Mutations in a nanobody directed at a fungal TUDOR domain-containing protein

The surface covered by this nanobody consisted mainly of β-strands, bordered by loops and a short stretch of helix, and mixed nonpolar side chains and exposed backbone with acidic and basic groups. It belongs to the hypervirulence associated protein TUDOR domain-containing protein from leotiomyceta; the sequence used may represent a single domain.

Target sequence: MSEIIKDKDGQPIQEGDDVFTPIRGGKHQGEVEKIVTTQEEAKAENVKNPPKVLFTDQHGHGVSHNPETLRHVDK

Starting nanobody: QLQLVESGGGLVQAGGSLRLSCTASGSSISMGWFRQGPGKEREFVASIWGSSGRTYYVDSVKGRFTISRDNAKNTLYLQMNSLKSEDTAVYYCAAMQNDDDDGDPHWGKGTRVTVSS

Predicted complex (target, then binder):
């Protein structure tokens, strides 16, 4: 039933992964907190068009991004 | 344009309590409180996610501050207990309104909290 949710580079995304995406003026980066895959979850989190990846960015704001816009942070 | 209006700031003695409120004109995916002390940069205090209610706190306020939200009223709260002089700051409400909107957070105008010893 669950689908493998992948980042822009085709890597699987899981809770706890460090991810980022470019935005106007910088990037949003953080640890994945929740992956929203159903319409019920999406409604509960006030997001649209699952799947979405939810994390708290480096400034403390909760953000939601499409999985395919994210990349894993290199070590 | 999402509007955020804070209230509840004031002068309080150390050890005292205050409750801040922030009324939003619409929904958001997340909301939070930030503060800017004299001569300091704005810093994160606490955040809360939509209806899931998951919360995060900066270490210096854990156990003393509680963030909460009334979704029916689009109102965010910050209960501040055991206040210290270092909590003196202008407190700002912030919200991230839409997914896929690369915009900046929406900010309120702030409410001043002064903790006297």
């Amino acid at each position: 039933m669950s689908e493998i949710i992948k980042d822009k580079d085709g890597q699987p995304i899981q809770e706890g992964d460090d991810v980022f995406t470019p935005i106007r003026g910088g990037k949003h980066q953080g640890e994945v907190e929740k992956i929203v895959t159903t319409q019920e979850e999406a409604k509960a989190e006030n997001v649209k068009n699952p799947p979405k990846v939810l994390f708290t960015d480096q400034h403390g704001h909760g953000v939601s991004h499409n999985p395919e816009t994210l990349r894993h942070v290199d070590k | 344009q999402l509007q955020l209006v804070e209230s509840g700031g004031g002068l309080v003695q150390a050890g005292g309590s205050l409750r801040l409120s922030c009324t939003a004109s619409g929904s958001s995916i997340s909301m939070g409180w930030f503060r800017q002390g004299p001569g300091k940069e704005r810093e994160f205090v606490a955040s809360i996610w939509g209806s899931s209610g998951r919360t995060y706190y900066v270490d210096s306020v854990k156990g003393r501050f509680t963030i909460s939200r009334d979704n029916a009223k689009n109102t965010l709260y910050l209960q501040m207990n055991s206040l210290k002089s270092e909590d003196t700051a202008v407190y700002y409400c912030a919200a991230m309104q839409n997914d896929d909107d690369d915009g900046d957070p929406h900010w309120g105008k702030g409410t001043r909290v002064t903790v006297s010893s």

All structures and outcomes were computed, with each verdict resting on a predicted interface and none on an experiment. Each step was made from, and compared with, the best design so far, called the reference. Numbering runs sequentially along each chain, without an antibody scheme, and residues belong to the nanobody unless assigned to the target.

1. D99->F was predicted to impair binding. The aspartate had rested against target K52, forming a salt bridge with it, and had hydrogen-bonded to the backbone of target K48. Phenylalanine can supply neither polar interaction, which probably explains the decline, although the variant could not be placed reliably. The starting design remained the reference.

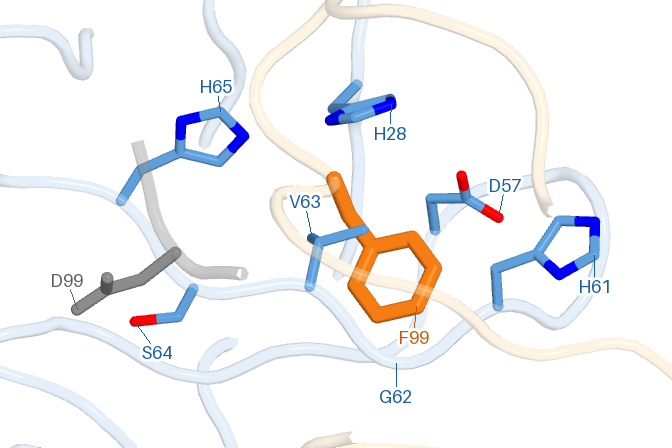
D99->F laid onto the earlier design's pose, with the old side chain in gray, the new one in orange and target residues, including H28, H61 and H65, in blue. These views use one predicted model apiece and draw its polar contacts as dashes; the description keeps to bonds found in a majority of the models.

2. With W49->L, the modelled interface deteriorated. The tryptophan had spread across target E33, L54, F55, G62 and V63 while donating a hydrogen bond to that glutamate. No dependable pose emerged for leucine, which presumably covered less of this patch and has no side-chain donor.

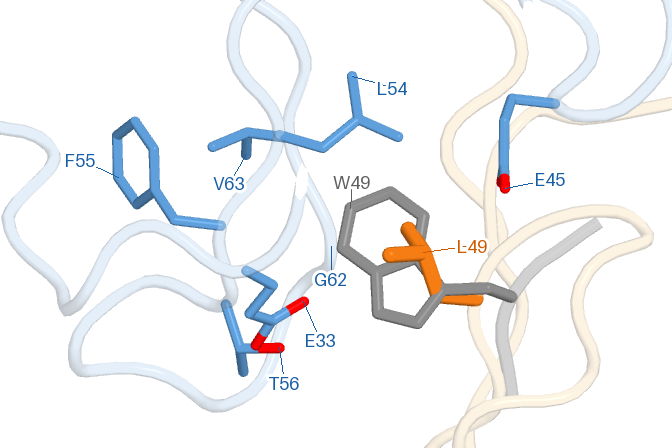
W49->L beside target E33, L54, F55 and V63.

3. I29->N was predicted to be deleterious. Isoleucine had lain against target N46, V63 and S64. The variant's placement was uncertain, but asparagine is costly to remove from water and would be a poor substitute for a nonpolar side chain next to the target's valine.

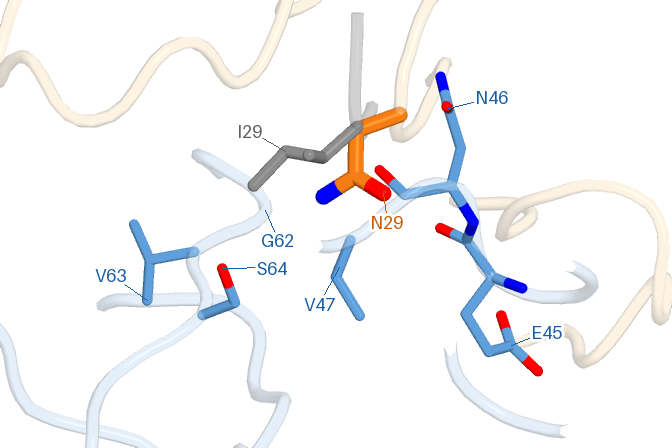
I29->N with target N46, V47, V63 and S64.

4. Predicted affinity decreased with P105->T. Proline had been part of a group, with F34, M96 and W107, that packed around target H61. Threonine may have fitted the histidine less well or loosened the loop, though the model was too uncertain to distinguish these possibilities.

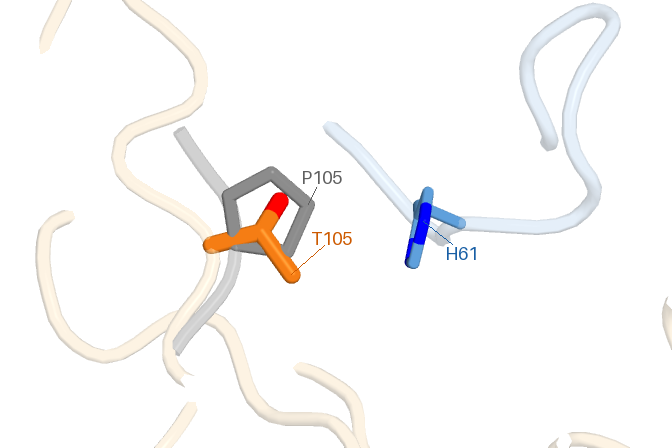
P105->T superimposed on the earlier design's pose, next to target H61.

5. S51->G was predicted to be beneficial, and the variant became the reference. Serine's hydrogen bond to the backbone of target A44 gave way to glancing contact with target A44, E45 and N46. Elsewhere, R54 gained a salt bridge to target E45, while D100 lost its bridge to target K52. Glycine's small size and backbone freedom may have let the loop settle more comfortably beside the helix.

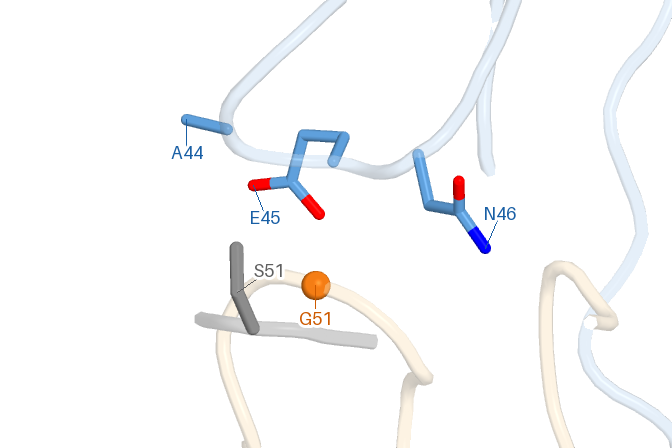
S51->G alongside target A44, E45 and N46.

6. I29->Y was predicted to be severely damaging. In the reference, isoleucine sat against target V63 and S64; with tyrosine, no trustworthy arrangement was obtained. Together with step 3, this suggested a site suited to a compact nonpolar side chain, with too little room for a phenolic ring.

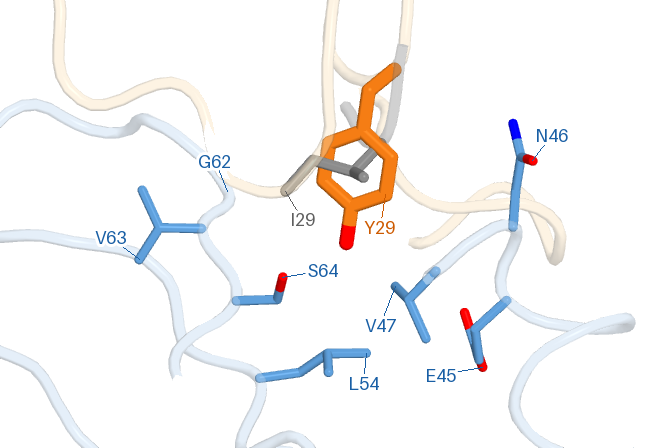
I29->Y among target N46, V47, V63 and S64.

7. D102->N was predicted to be neutral and was not retained. Neither residue made a persistent contact with the target, consistent with a dispensable charge at this position. The salt bridge from R54 to target E45 disappeared without evident cost.

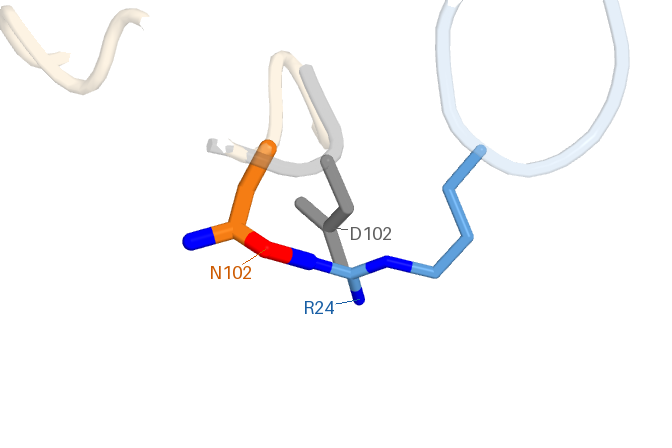
D102->N near target R24.

8. The modelled interface deteriorated on introducing R54->Y. Arginine had formed salt bridges with target E33 and E45, whereas the tyrosine variant had no well-defined pose. Loss of charge may have contributed, but the bridge to target E45 had been expendable in step 7, so a poor fit of the rigid ring was also plausible.

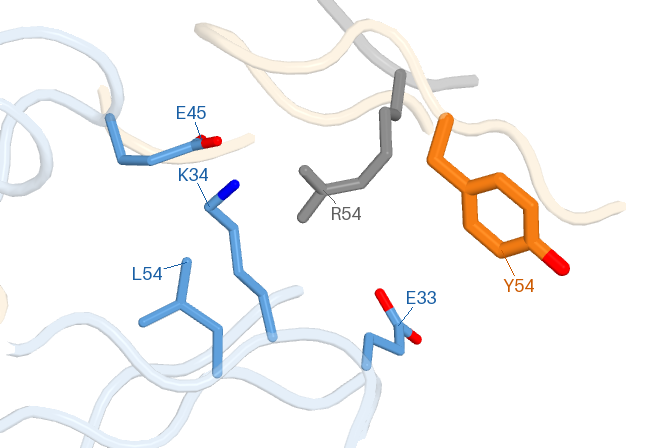
R54->Y with target E33, K34, E45 and L54.

9. G51->N decreased predicted affinity, so glycine stayed. Asparagine pressed against target A44, which glycine had only brushed, and D99 replaced I29 in contact with target S64. Since both serine and asparagine ranked below glycine, a side chain here probably constrained the loop or shifted the nanobody unfavorably.

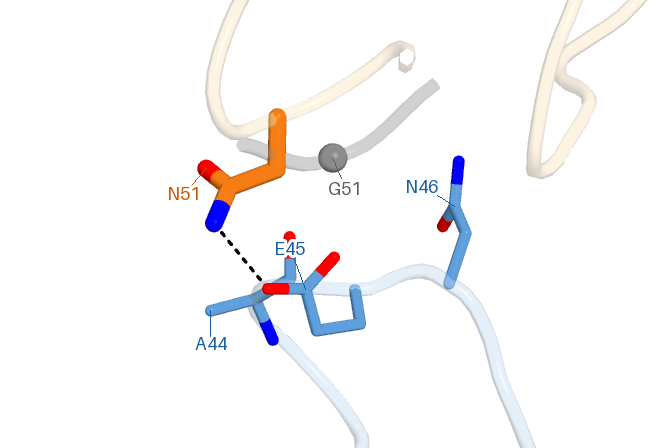
G51->N next to target A44, E45 and N46.

10. M96->H was predicted to impair binding greatly. Methionine had packed against target H61, and the variant could not be positioned with confidence. A rigid, more polar imidazole was probably unable to mould itself to the target's histidine as the flexible thioether chain had.

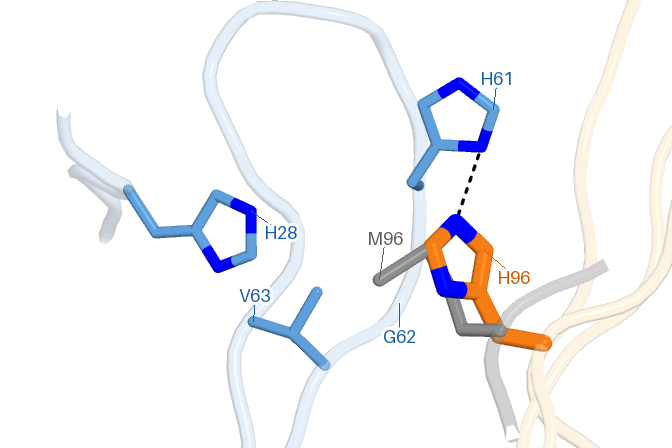
M96->H beside target H28, H61, G62 and V63.

11. M96->S was predicted to be damaging. Serine made a hydrogen bond to the backbone of target G62, but the packing against target H61 was lost, as was the bridge from R54 to target E45. The new polar contact apparently did not compensate for methionine's nonpolar surface, an interpretation that also fitted step 10.

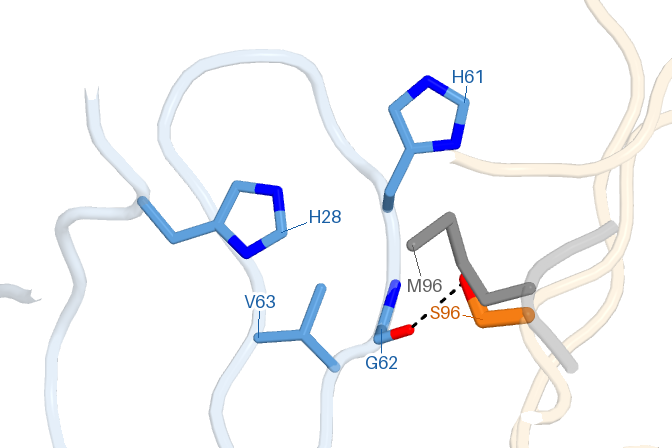
M96->S with target H61, G62 and their neighbors.

12. N98->Q was predicted to be tolerated, leaving the reference unchanged. Asparagine had merely grazed target N46 and K48; the longer glutamine packed against target V47 and K48 and hydrogen-bonded to the latter's backbone. D102 gained packing and a salt bridge with target R24, while R54 lost its bridge to target E45. The added contacts brought no net advantage.

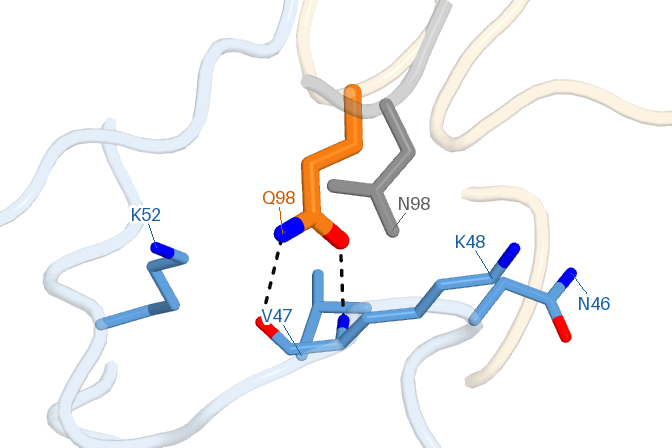
N98->Q alongside target N46, V47, K48 and K52.

13. With G50->V, the modelled interface improved, and the mutation was carried forward with G51. Neither glycine nor valine engaged the target steadily. S47 gained a hydrogen bond to the backbone of target G60, and R54 lost its salt bridges to target E33 and E45. Valine may have acted indirectly by shaping the loop. The result also argued against lost salt bridges as the sole explanation for step 8.

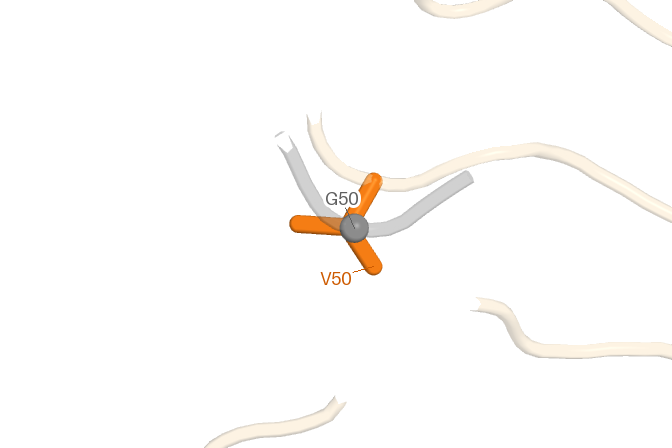
G50->V, with no target residue close enough to be drawn.

14. Q97->D increased predicted affinity and joined V50 and G51 in the reference. The position had no stable target contact before or after, so contacts did not explain the gain. An effect on loop conformation, or longer-range attraction to the target's basic residues, remained conjecture.

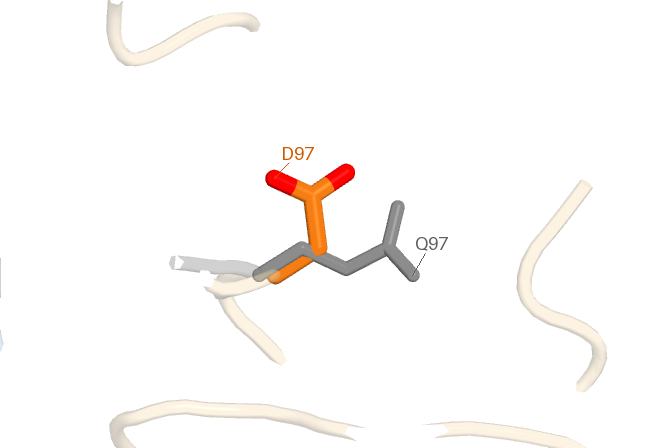
Q97->D, with no target residue within drawing distance.

15. S30->N was predicted to be deleterious. Both residues lay against target G62 and hydrogen-bonded to its backbone, leaving no obvious cause in the contacts. The smaller serine may simply have allowed a closer approach to the strand.

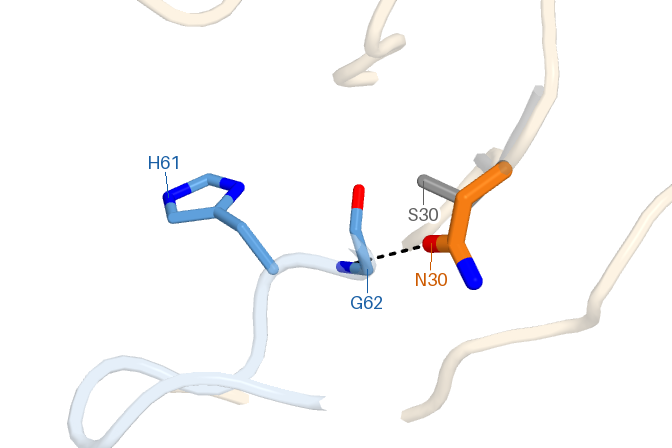
S30->N next to target H61 and G62.

16. Predicted affinity was essentially unchanged by G103->Q, which was not adopted. Glycine had skimmed target H28, and glutamine made similarly light contact with target H28 and H65, while N98 gained packing against target K48. The position appeared to have room for a side chain without profiting from this one.

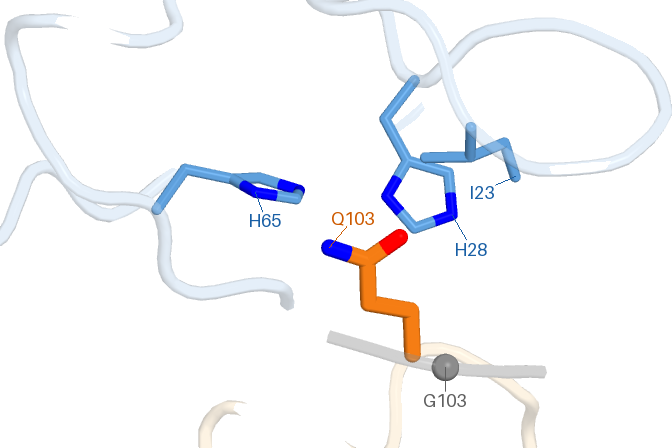
G103->Q near target I23, H28 and H65.

17. After W49->H, the modelled interface deteriorated sharply. Tryptophan had retained its hydrogen bond to target E33 and its packing across target E33, L54, F55, G62 and V63; the variant gave no reliable pose. Histidine can also donate a hydrogen bond, but is smaller and more polar. With step 2, this suggested that the patch called for the full breadth of the indole.

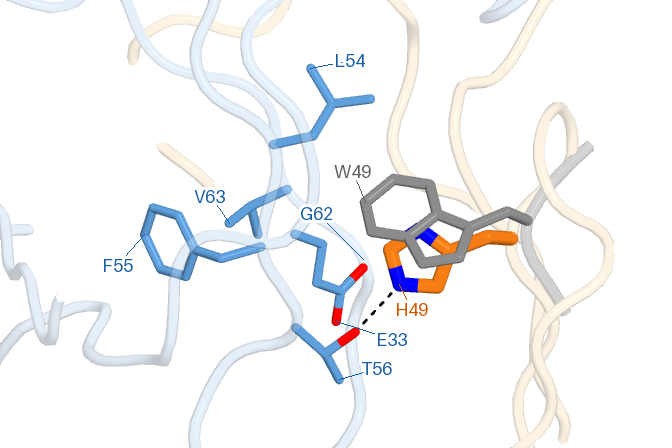
W49->H among target E33, L54, F55 and V63.

18. N98->Y was predicted to impair binding. In this reference, asparagine hydrogen-bonded to the backbone of target N46, and tyrosine exchanged that bond for packing against target N46 and K48. As glutamine had been tolerated in an earlier reference, an amide able to reach backbone groups seemed to suit this loop better than an aromatic ring.

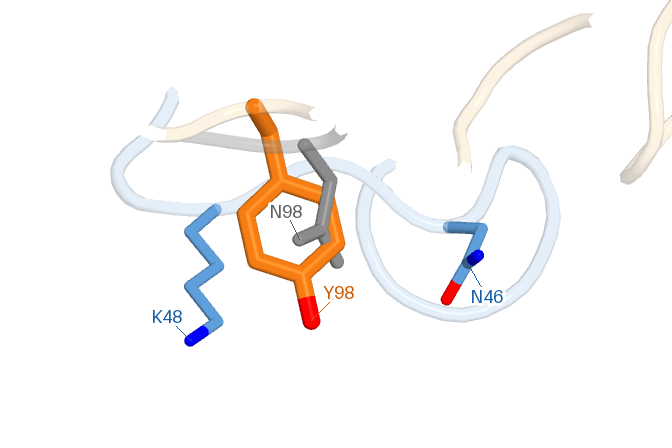
N98->Y beside target N46 and K48.

The best design overall was the reference established at step 14, carrying G50->V + S51->G + Q97->D. Its interface was modelled with confidence, and its predicted binding was far better than that of the starting nanobody.

Final nanobody: QLQLVESGGGLVQAGGSLRLSCTASGSSISMGWFRQGPGKEREFVASIWVGSGRTYYVDSVKGRFTISRDNAKNTLYLQMNSLKSEDTAVYYCAAMDNDDDDGDPHWGKGTRVTVSS

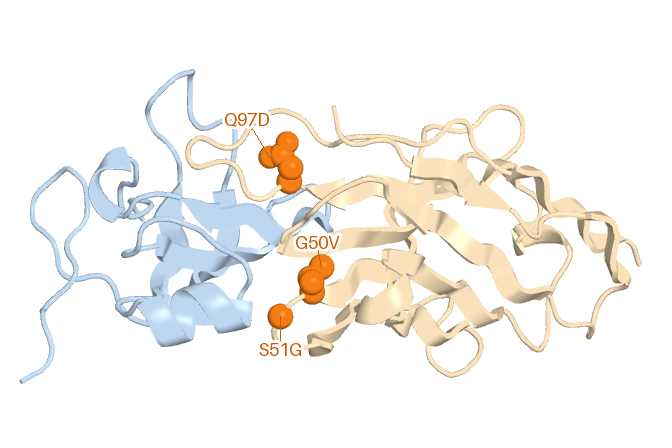
The whole final complex, with the target in pale blue, the nanobody in pale orange and the side chains that differ from the start as orange spheres.

The predictions favored a binder fitted closely to the target's strands: a broad tryptophan at position 49 over target E33, L54, F55, G62 and V63, a compact nonpolar isoleucine at 29 against target V47, V63 and S64, and a small serine at 30 bonded to the backbone of target G62. Around target H61, they preferred flexible, nonpolar M96 and the ring of P105. F34 and W107 completed that group, while F44 met target G60 and Y56 bonded to target E33, though none of these aromatic residues was varied.

Around this core, the predictions favored an amide at 98, aspartate over phenylalanine at 99 and arginine over tyrosine at 54. In the final model, acidic D100 and D104 paired with target K52 and K27, respectively. Valine at 50, glycine at 51 and aspartate at 97 were preferred despite little or no direct contact. The changes to avoid, on this computed evidence, were smaller residues at 49, polar or bulky ones at 29, polar replacements at 96 or 105, larger side chains at 30 or 51, and aromatic rings at 54, 98 or 99.